An arginine on a strand of the target stands out at this site: the starting antibody meets it with backbone hydrogen bonds, side-chain packing and a salt bridge. The target is a DUF4222 domain-containing protein from Xanthomonadaceae, possibly just one domain of it.

Target sequence: MSESDIQPGWIYRTSNNQERLVLGWDRDGRVVYTSKGRDDATPFQNCHVRITGKKFAQRAIGKVRFIEDLKPYIIANKATTVVRR

Starting antibody Fv: VH: QVQLVQSGAEVKKPGASVKVSCKASGYTLTDFPMHWVRQAPGQGLEWMGRIKPKDGDTKYAPRLQDRVTMTRDTSTSTVYMELSSLRSEDTAVYYCARDSGEIPPAYWGQGTTVTVSS VL: DVVMTQSPLSLPVTLGQPASISCKSSQSLLDSGGDNYLHWFQQRPGQSPRRLIYKVDELLSGVPDRFSGSGSGTDFTLKISRVEAEDVGVYYCMQSYQDPYTFGQGTRLEIK

Predicted structure:
Amino acid sequence: MSESDIQPGWIYRTSNNQERLVLGWDRDGRVVYTSKGRDDATPFQNCHVRITGKKFAQRAIGKVRFIEDLKPYIIANKATTVVRR
Amino acid sequence: QVQLVQSGAEVKKPGASVKVSCKASGYTLTDFPMHWVRQAPGQGLEWMGRIKPKDGDTKYAPRLQDRVTMTRDTSTSTVYMELSSLRSEDTAVYYCARDSGEIPPAYWGQGTTVTVSS
Amino acid sequence: DVVMTQSPLSLPVTLGQPASISCKSSQSLLDSGGDNYLHWFQQRPGQSPRRLIYKVDELLSGVPDRFSGSGSGTDFTLKISRVEAEDVGVYYCMQSYQDPYTFGQGTRLEIK
């Protein structure tokens, strides 16, 4: 996918079958995401990760679903400084 | 916030056993695997194994598998690591560390010093 | 077991100057999906280890932007663009490609 296609609130599947919820961008324009844990009792409550938009787009192979209320996930992953475009 | 609080320092003689506890708070214990990593004085880190607290499933480093046992008590949100037949080379700081799925151990306990001396 | 070899083992650095740490694995850490299962940890004096970098170059929460990672397959590098006093400590690479998880020997970073 293209970097311009990355949207906060979407869960993307990677080629390694990981699911990544996009929370927004950091001050330097990196994508901020949280991932689904291996044993899914509480998915998307891991710490957040900052990745270049290029690498994120290279790894993402499809959309899974959209999360309409992203605020609980931003709080749970301590990502309160993210920017949404 | 996630916290891992370990039991206090221990002094043991060769041939004894030690059981170190790790109490988890700020999350549900059964949601994530717990790893144990040790560090001998002046040395690097050695992965000992991990437990999945949901069902008690364990995987141990081959070097230690005959001497290490990991258990959990979900009612107290606590995991345990027991090392038997202690040797002087088992003198180390022992850490519990929580896995976050594909993210390597993200949260670490404060460490427990185990000293094995005659 | 996958052997992780770090160099240098001791790294004295002048404050404000860059630092570079090499990590080499005895086998490829690259999976069929294009991910390298190589991670970096920092241990400050008297503290528990903490995570820095996930899968070569993805920064974990709270890690300053002066830290960066690169590499693929068997050869990996951690860089600090401008060393600060709080960067003193031991840096470990770790592989999670296969069990048992294994660490490099550590690189001790000191201000000279």

That arginine is R50. Binder residues are marked HC (heavy chain) or LC (light chain) and numbered sequentially along each chain; unmarked residues belong to the target. None of these antibodies has been made or assayed, so every structure and binding effect is a prediction. Each mutant is compared with the parent, the best design up to that point.

## Mutant 1

What follows from three LC mutations: G to D at position 34, Y to W at position 37 and Y to H at position 101?

Prediction: The mutant is predicted to bind worse, so the parent stays. The backbone of LC G34 hydrogen-bonds to R59, while LC Y37 only grazes N16 and LC Y101 has no consistent contact. The mutant cannot be placed reliably on the target. Losing glycine's flexibility may disturb the loop, but no mutation can be singled out.

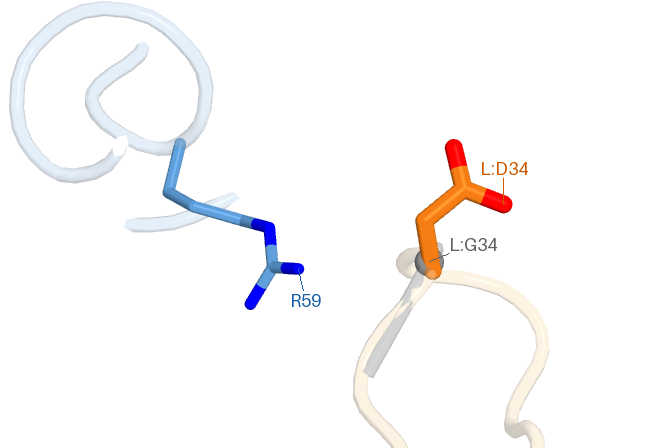
G to D at LC position 34 is shown near R59, with the old residue gray, the new one orange and the target's residues blue. Each close-up shows one of several predicted models, with close polar atoms joined by dashes; the description keeps to bonds found in a majority of the models.

## Mutant 2

How does the parent respond to Y to V at HC position 107, D to M at LC position 35 and S to Q at LC position 61?

Prediction: Predicted binding is reduced, and the mutations are dropped. In the parent, LC D35 hydrogen-bonds to N16 and forms a salt bridge with R59, LC S61 rests against H48, and HC Y107 brushes C47. Methionine cannot supply that salt bridge, a plausible cost, although the mutant's position is too uncertain to interpret.

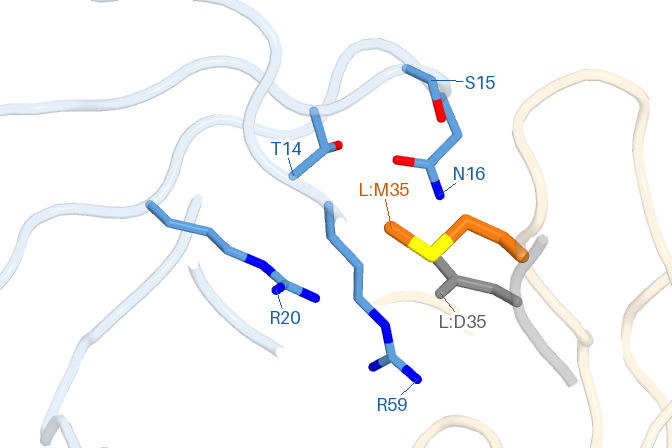
D to M at LC position 35 is shown with T14, S15, N16, R20 and R59.

## Mutant 3

What happens with D to H at HC position 31, Y to W at LC position 37 and L to F at LC position 60?

Prediction: This mutant is predicted to bind better and becomes the parent. LC F60, in CDR-L2, keeps leucine's backbone hydrogen bond to R50 and adds packing against C47 and V49, a nonpolar patch that may suit its ring. HC H31 trades aspartate's contacts with T42 for packing on P43. LC W37 makes no steady contact, and HC K52 loses its salt bridge with D39. The credit belongs to the set.

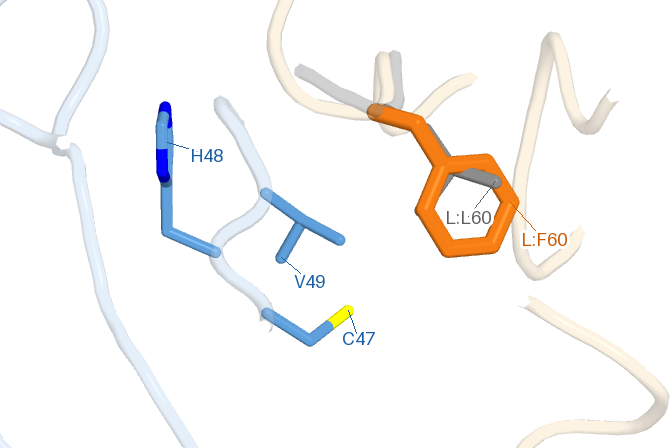
L to F at LC position 60 appears beside C47, H48 and V49.

## Mutant 4

What is the effect of H to D at HC position 31, S to D at HC position 100 and L to Q at LC position 59?

Prediction: Predicted binding is reduced, leaving the parent in place. HC D31 regains T42, HC D100 packs against C47, and LC Q59 adds hydrogen bonds to R30 and R50. The HC K52 salt bridge returns too. However, HC E102 stops packing on Q18, and LC F60 loses its C47 packing and R50 bond. These losses may outweigh the new polar contacts, which must compete with water.

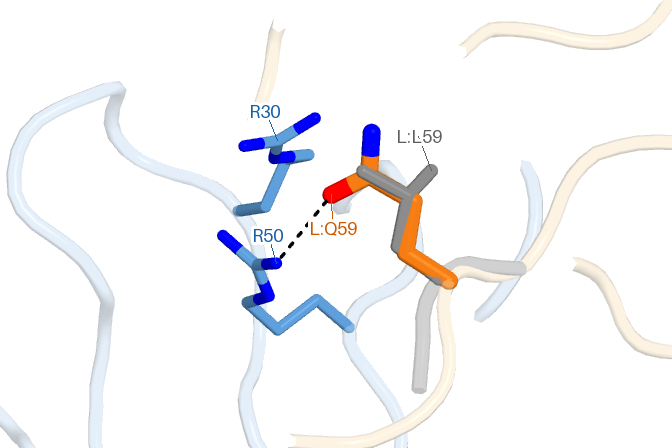
L to Q at LC position 59 is drawn with R30 and R50.

## Mutant 5

How do two tryptophans fare, H to W at HC position 31 and E to W at LC position 58?

Prediction: The pair is predicted to bind far worse and is discarded. In the parent, HC H31 lies against P43, while LC E58 hydrogen-bonds to Y33, packs on I51 and K55, and pairs with the charge of K55. A bulky, neutral ring probably suits the glutamate's place poorly, but there is no dependable model of the mutant complex.

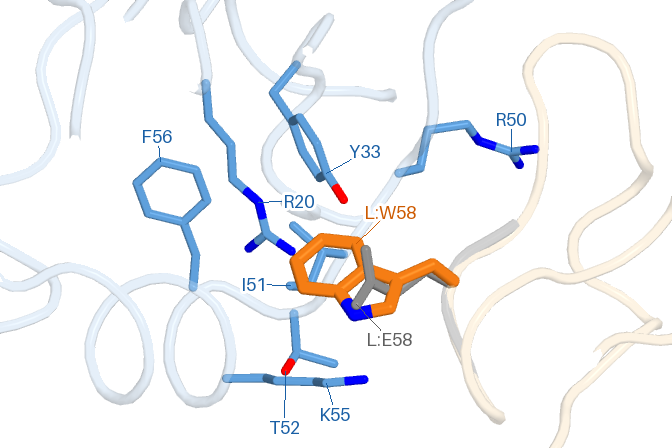
E to W at LC position 58 is overlaid on the parent's pose, among R20, Y33, I51 and K55.

## Mutant 6

What comes of F to P at HC position 32 with K to T at LC position 55?

Prediction: Predicted binding is greatly reduced, and neither mutation is kept. HC F32 covers T42 and P43 in the parent. LC K55 makes a backbone hydrogen bond to the target's K55 but sits near the like charge of R20. Threonine would remove that repulsion, while proline removes an aromatic ring and constrains the backbone. With no reliable placement, the cause remains open.

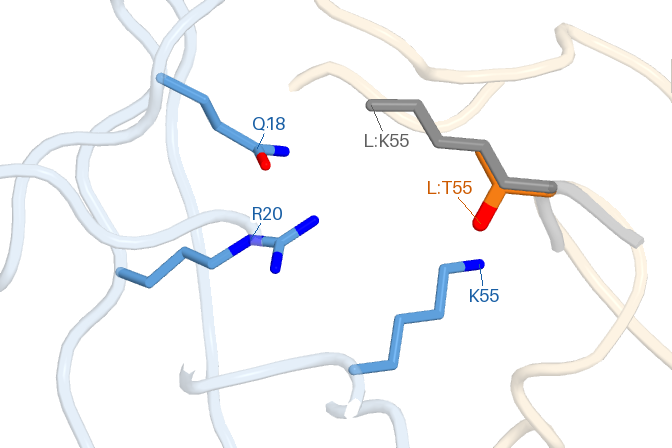
K to T at LC position 55 is overlaid on the parent's pose, near the target's Q18, R20 and K55.

## Mutant 7

What about R to K at HC position 98, G to A at HC position 101 and S to Y at LC position 61?

Prediction: Predicted binding is improved, and all three carry forward. LC Y61 keeps serine's backbone pairing and packing with H48, and its longer side chain also reaches K78. Both HC positions, in CDR-H3, make only glancing contacts before and after. Tyrosine's reach is the most visible explanation, though it is not tested alone.

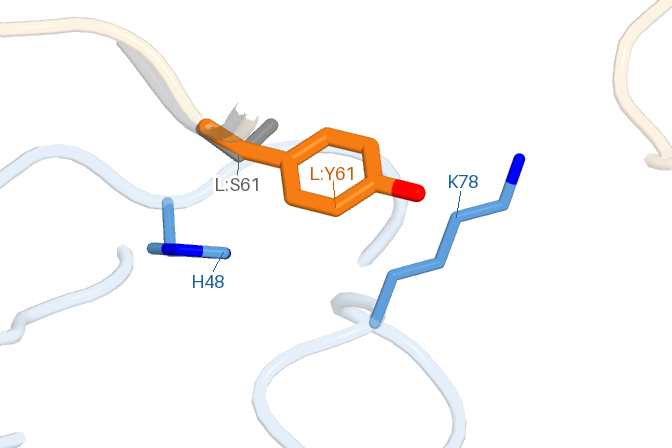
S to Y at LC position 61 is shown with H48 and K78.

## Mutant 8

What do I to L at HC position 103 and P to L at HC position 105 do together?

Prediction: The mutant is predicted to bind better, making it the new parent. HC L103 packs against C47 and V49, where the parent's isoleucine has no steady contact. HC position 105 has none with either residue. Nearby, HC S100 gains a hydrogen bond to the N46 backbone, HC A101 packs on S35, and HC E102 forms a salt bridge with R20, although LC Y54 leaves V49. Together the mutations may let CDR-H3 settle more closely.

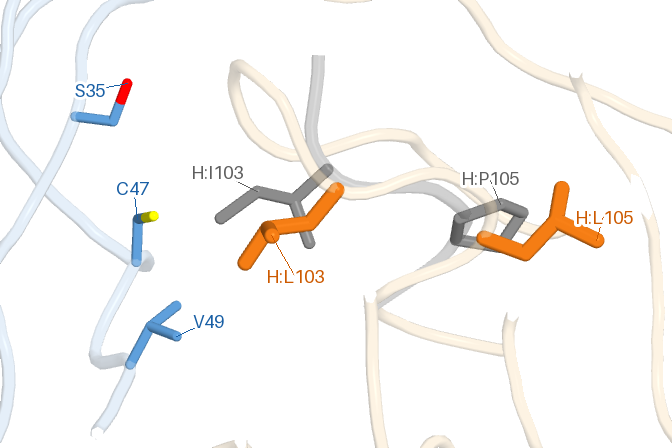
I to L at HC position 103 and P to L at HC position 105 appear with S35, C47 and V49.

## Mutant 9

How does binding respond to D to E at LC position 31 and Y to F at LC position 61?

Prediction: Predicted binding is sharply reduced, so the parent stands. LC D31 hydrogen-bonds to N16, whereas the longer glutamate only skims N16 and R38. LC F61 retains tyrosine's contacts with H48 and K78. This points toward side-chain length at LC position 31, without excluding a role for the missing tyrosine hydroxyl.

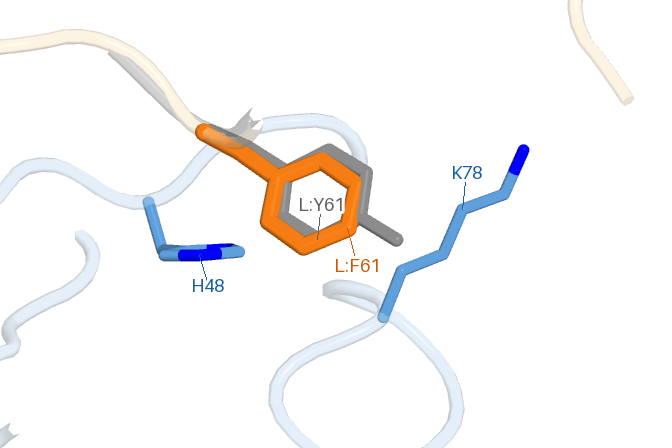
Y to F at LC position 61 is drawn beside H48 and K78.

## Mutant 10

What results from F to K at HC position 32 and F to Q at LC position 60?

Prediction: This mutant is predicted to bind far worse and is set aside. HC F32 packs on T42 in the parent, while LC F60 now only brushes N46, H48 and R50. Replacing both rings with flexible polar chains may cost packing or loop support, but the modelling finds no convincing complex.

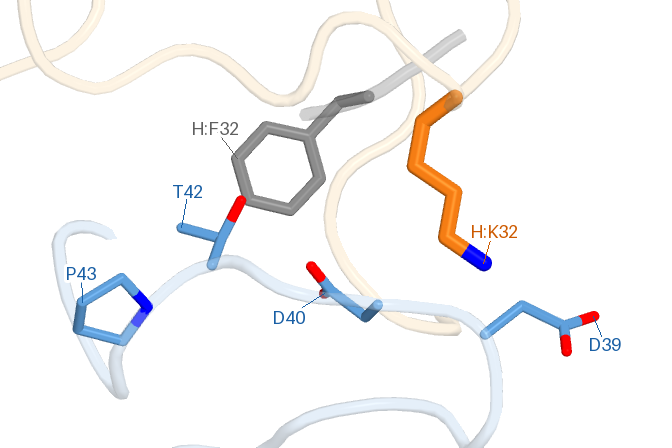
F to K at HC position 32 is shown with D39, D40, T42 and P43.

## Mutant 11

Where do S to F at HC position 100 and D to E at LC position 57 lead?

Prediction: Predicted binding is greatly reduced, and the parent is retained. HC F100 exchanges serine's hydrogen bond to the N46 backbone for packing on Q45 and C47. LC E57 keeps the salt bridge with K55 and adds packing there. LC F60 and LC Y61 gain contact with C47, but HC H31 loses P43, HC F32 shifts from T42 to D40, and HC E102 loses its S35 packing. The large ring may displace the HC loops.

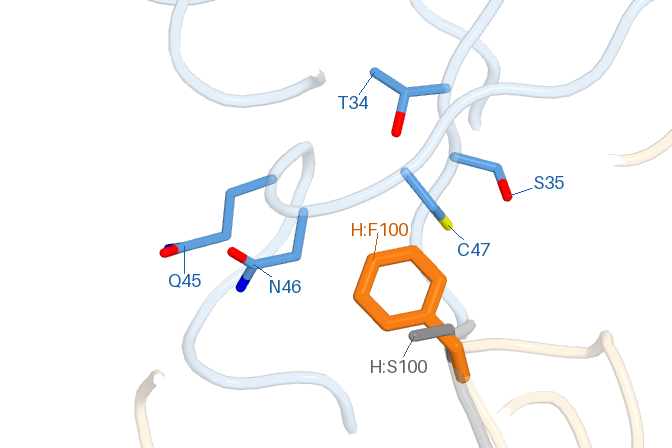
S to F at HC position 100 appears among S35, Q45, N46 and C47.

## Mutant 12

What happens when CDR-L1 takes D to Y at LC position 31 and G to Q at LC position 33?

Prediction: The mutant is predicted to bind much worse, and both mutations are dropped. The hydrogen bond from LC D31 to N16 and the backbone bond from LC G33 to S15 give way to faint contacts. Small residues seem to fit this polar loop of the target better.

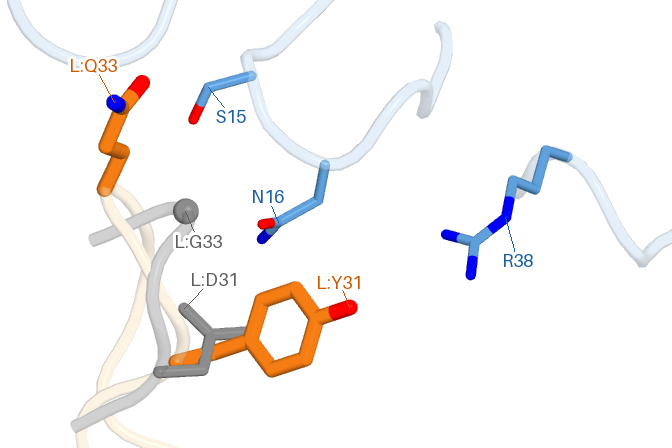
D to Y at LC position 31 and G to Q at LC position 33 are drawn with S15, N16 and R38.

## Mutant 13

How do three adjacent LC mutations fare: L to Q at position 59, F to L at position 60 and Y to S at position 61?

Prediction: Predicted binding is strongly reduced, so none carries forward. Backbone pairing with R50 and H48 survives, LC Q59 and LC S61 add hydrogen bonds to them, and LC L60 packs on C47. Lost are the K78 packing and the bond from HC S100 to N46. These may contribute, but the contacts do not readily explain so large a drop.

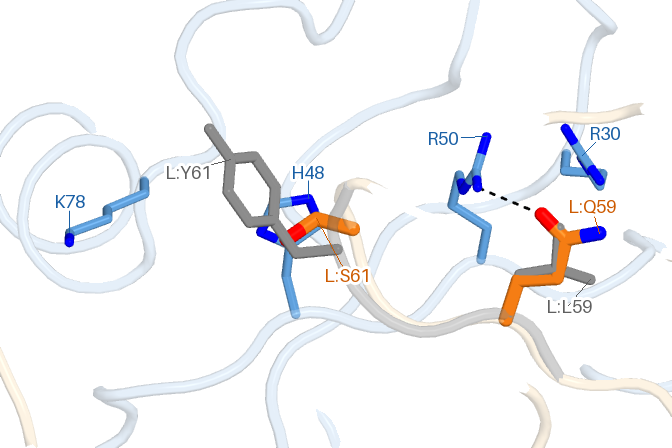
L to Q at LC position 59 and Y to S at LC position 61 appear with R30, H48, R50 and K78.

## Mutant 14

What if three starting residues return, through H to D at HC position 31, W to Y at LC position 37 and Y to S at LC position 61?

Prediction: The combination is predicted to bind worse, and the parent stays. HC D31 keeps histidine's P43 packing but loses T42. LC S61 hydrogen-bonds to H48 but gives up K78. LC position 37 remains peripheral, and LC F60 regains its backbone bond to R50. Reduced packing is a plausible cause.

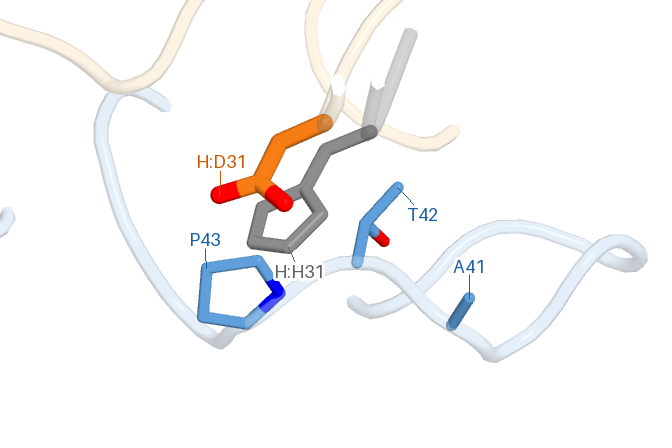
H to D at HC position 31 is shown beside A41, T42 and P43.

## Mutant 15

What follows from A to G at HC position 101 with W to Y at LC position 37?

Prediction: Predicted binding is improved, and this mutant becomes the parent. HC G101 gives up alanine's packing on S35 and K36, and LC Y37, like the tryptophan, hardly meets the target. Elsewhere, HC E102 gains a backbone hydrogen bond to S35 and HC K54 a salt bridge with D39, while LC E58 loses V49. The benefit may be indirect, perhaps through greater backbone freedom in CDR-H3.

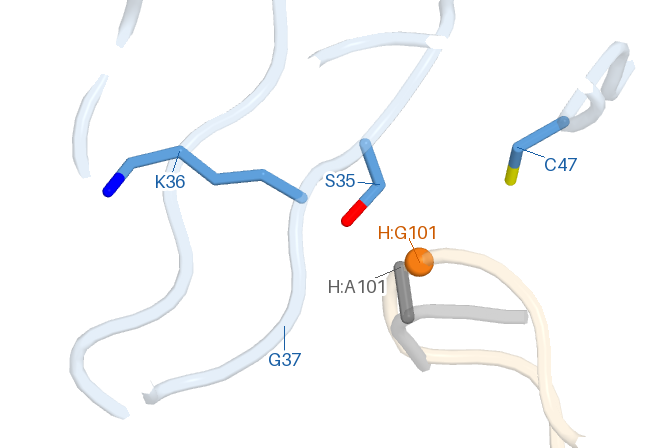
A to G at HC position 101 is drawn with S35, K36, G37 and C47.

## Mutant 16

What is the effect of H to K at HC position 31, D to F at LC position 35 and Y to S at LC position 61?

Prediction: The mutant is predicted to bind far worse and is not kept. LC F35 packs on T14, N16, R20 and R59 but forfeits aspartate's hydrogen bond and salt bridge, and LC D31 loses its N16 bond too. LC S61 again gives up K78. HC K31 moves from P43 to A41 and T42, neighbouring HC packing rearranges, and the HC K54 salt bridge disappears. Nonpolar packing seems a poor substitute for the polar network around N16 and R59, though the other mutations may share the cost.

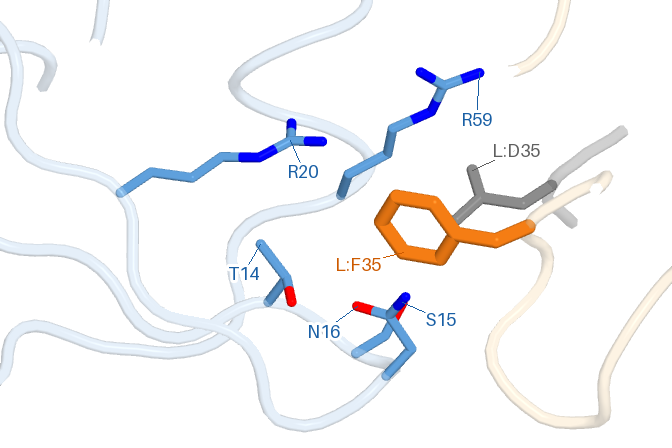
D to F at LC position 35 appears among T14, S15, N16, R20 and R59.

## What this target wants

The best design is mutant 15, which is predicted to bind far better than the start. It carries D to H at HC position 31, R to K at HC position 98, I to L at HC position 103, P to L at HC position 105, L to F at LC position 60 and S to Y at LC position 61.

Final sequence: VH: QVQLVQSGAEVKKPGASVKVSCKASGYTLTHFPMHWVRQAPGQGLEWMGRIKPKDGDTKYAPRLQDRVTMTRDTSTSTVYMELSSLRSEDTAVYYCAKDSGELPLAYWGQGTTVTVSS VL: DVVMTQSPLSLPVTLGQPASISCKSSQSLLDSGGDNYLHWFQQRPGQSPRRLIYKVDELFYGVPDRFSGSGSGTDFTLKISRVEAEDVGVYYCMQSYQDPYTFGQGTRLEIK

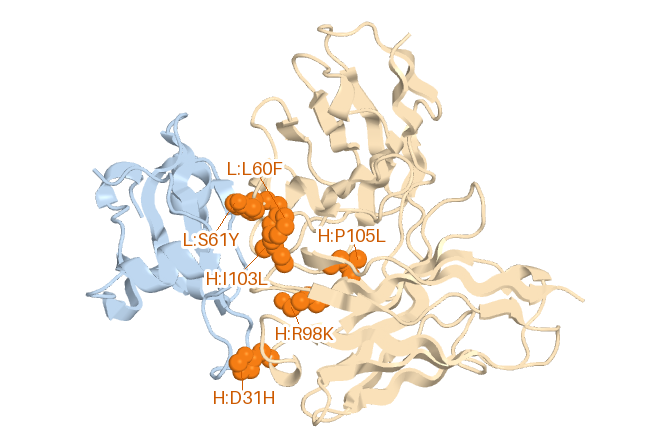
The final complex shows the target in pale blue and the binder in pale orange, with side chains that differ from the start as orange spheres.

The predictions favor acidic side chains facing the target's basic residues: LC D35 at R59, LC D57 and LC E58 at K55, and LC E58 and HC E102 at R20. Beside S15 and N16, they favor the compact LC D31 and LC G33.

Along the stretch from C47 to R50, they favor backbone pairing through LC L59 and LC Y61, with the tyrosine also reaching K78, phenylalanine at LC position 60, and HC L103 covering C47 and V49. The rings of HC H31 and HC F32 suit P43 and T42, while small HC S100 and HC G101 appear to let CDR-H3 hydrogen-bond to N46 and S35.

The predictions argue against replacing those LC acids with large neutral residues, crowding HC position 100, or exchanging the phenylalanines and LC Y61 for nonaromatic polar residues. Added contacts alone do not ensure improved predicted binding. Because every mutant combines mutations, each preference at a single position remains an inference.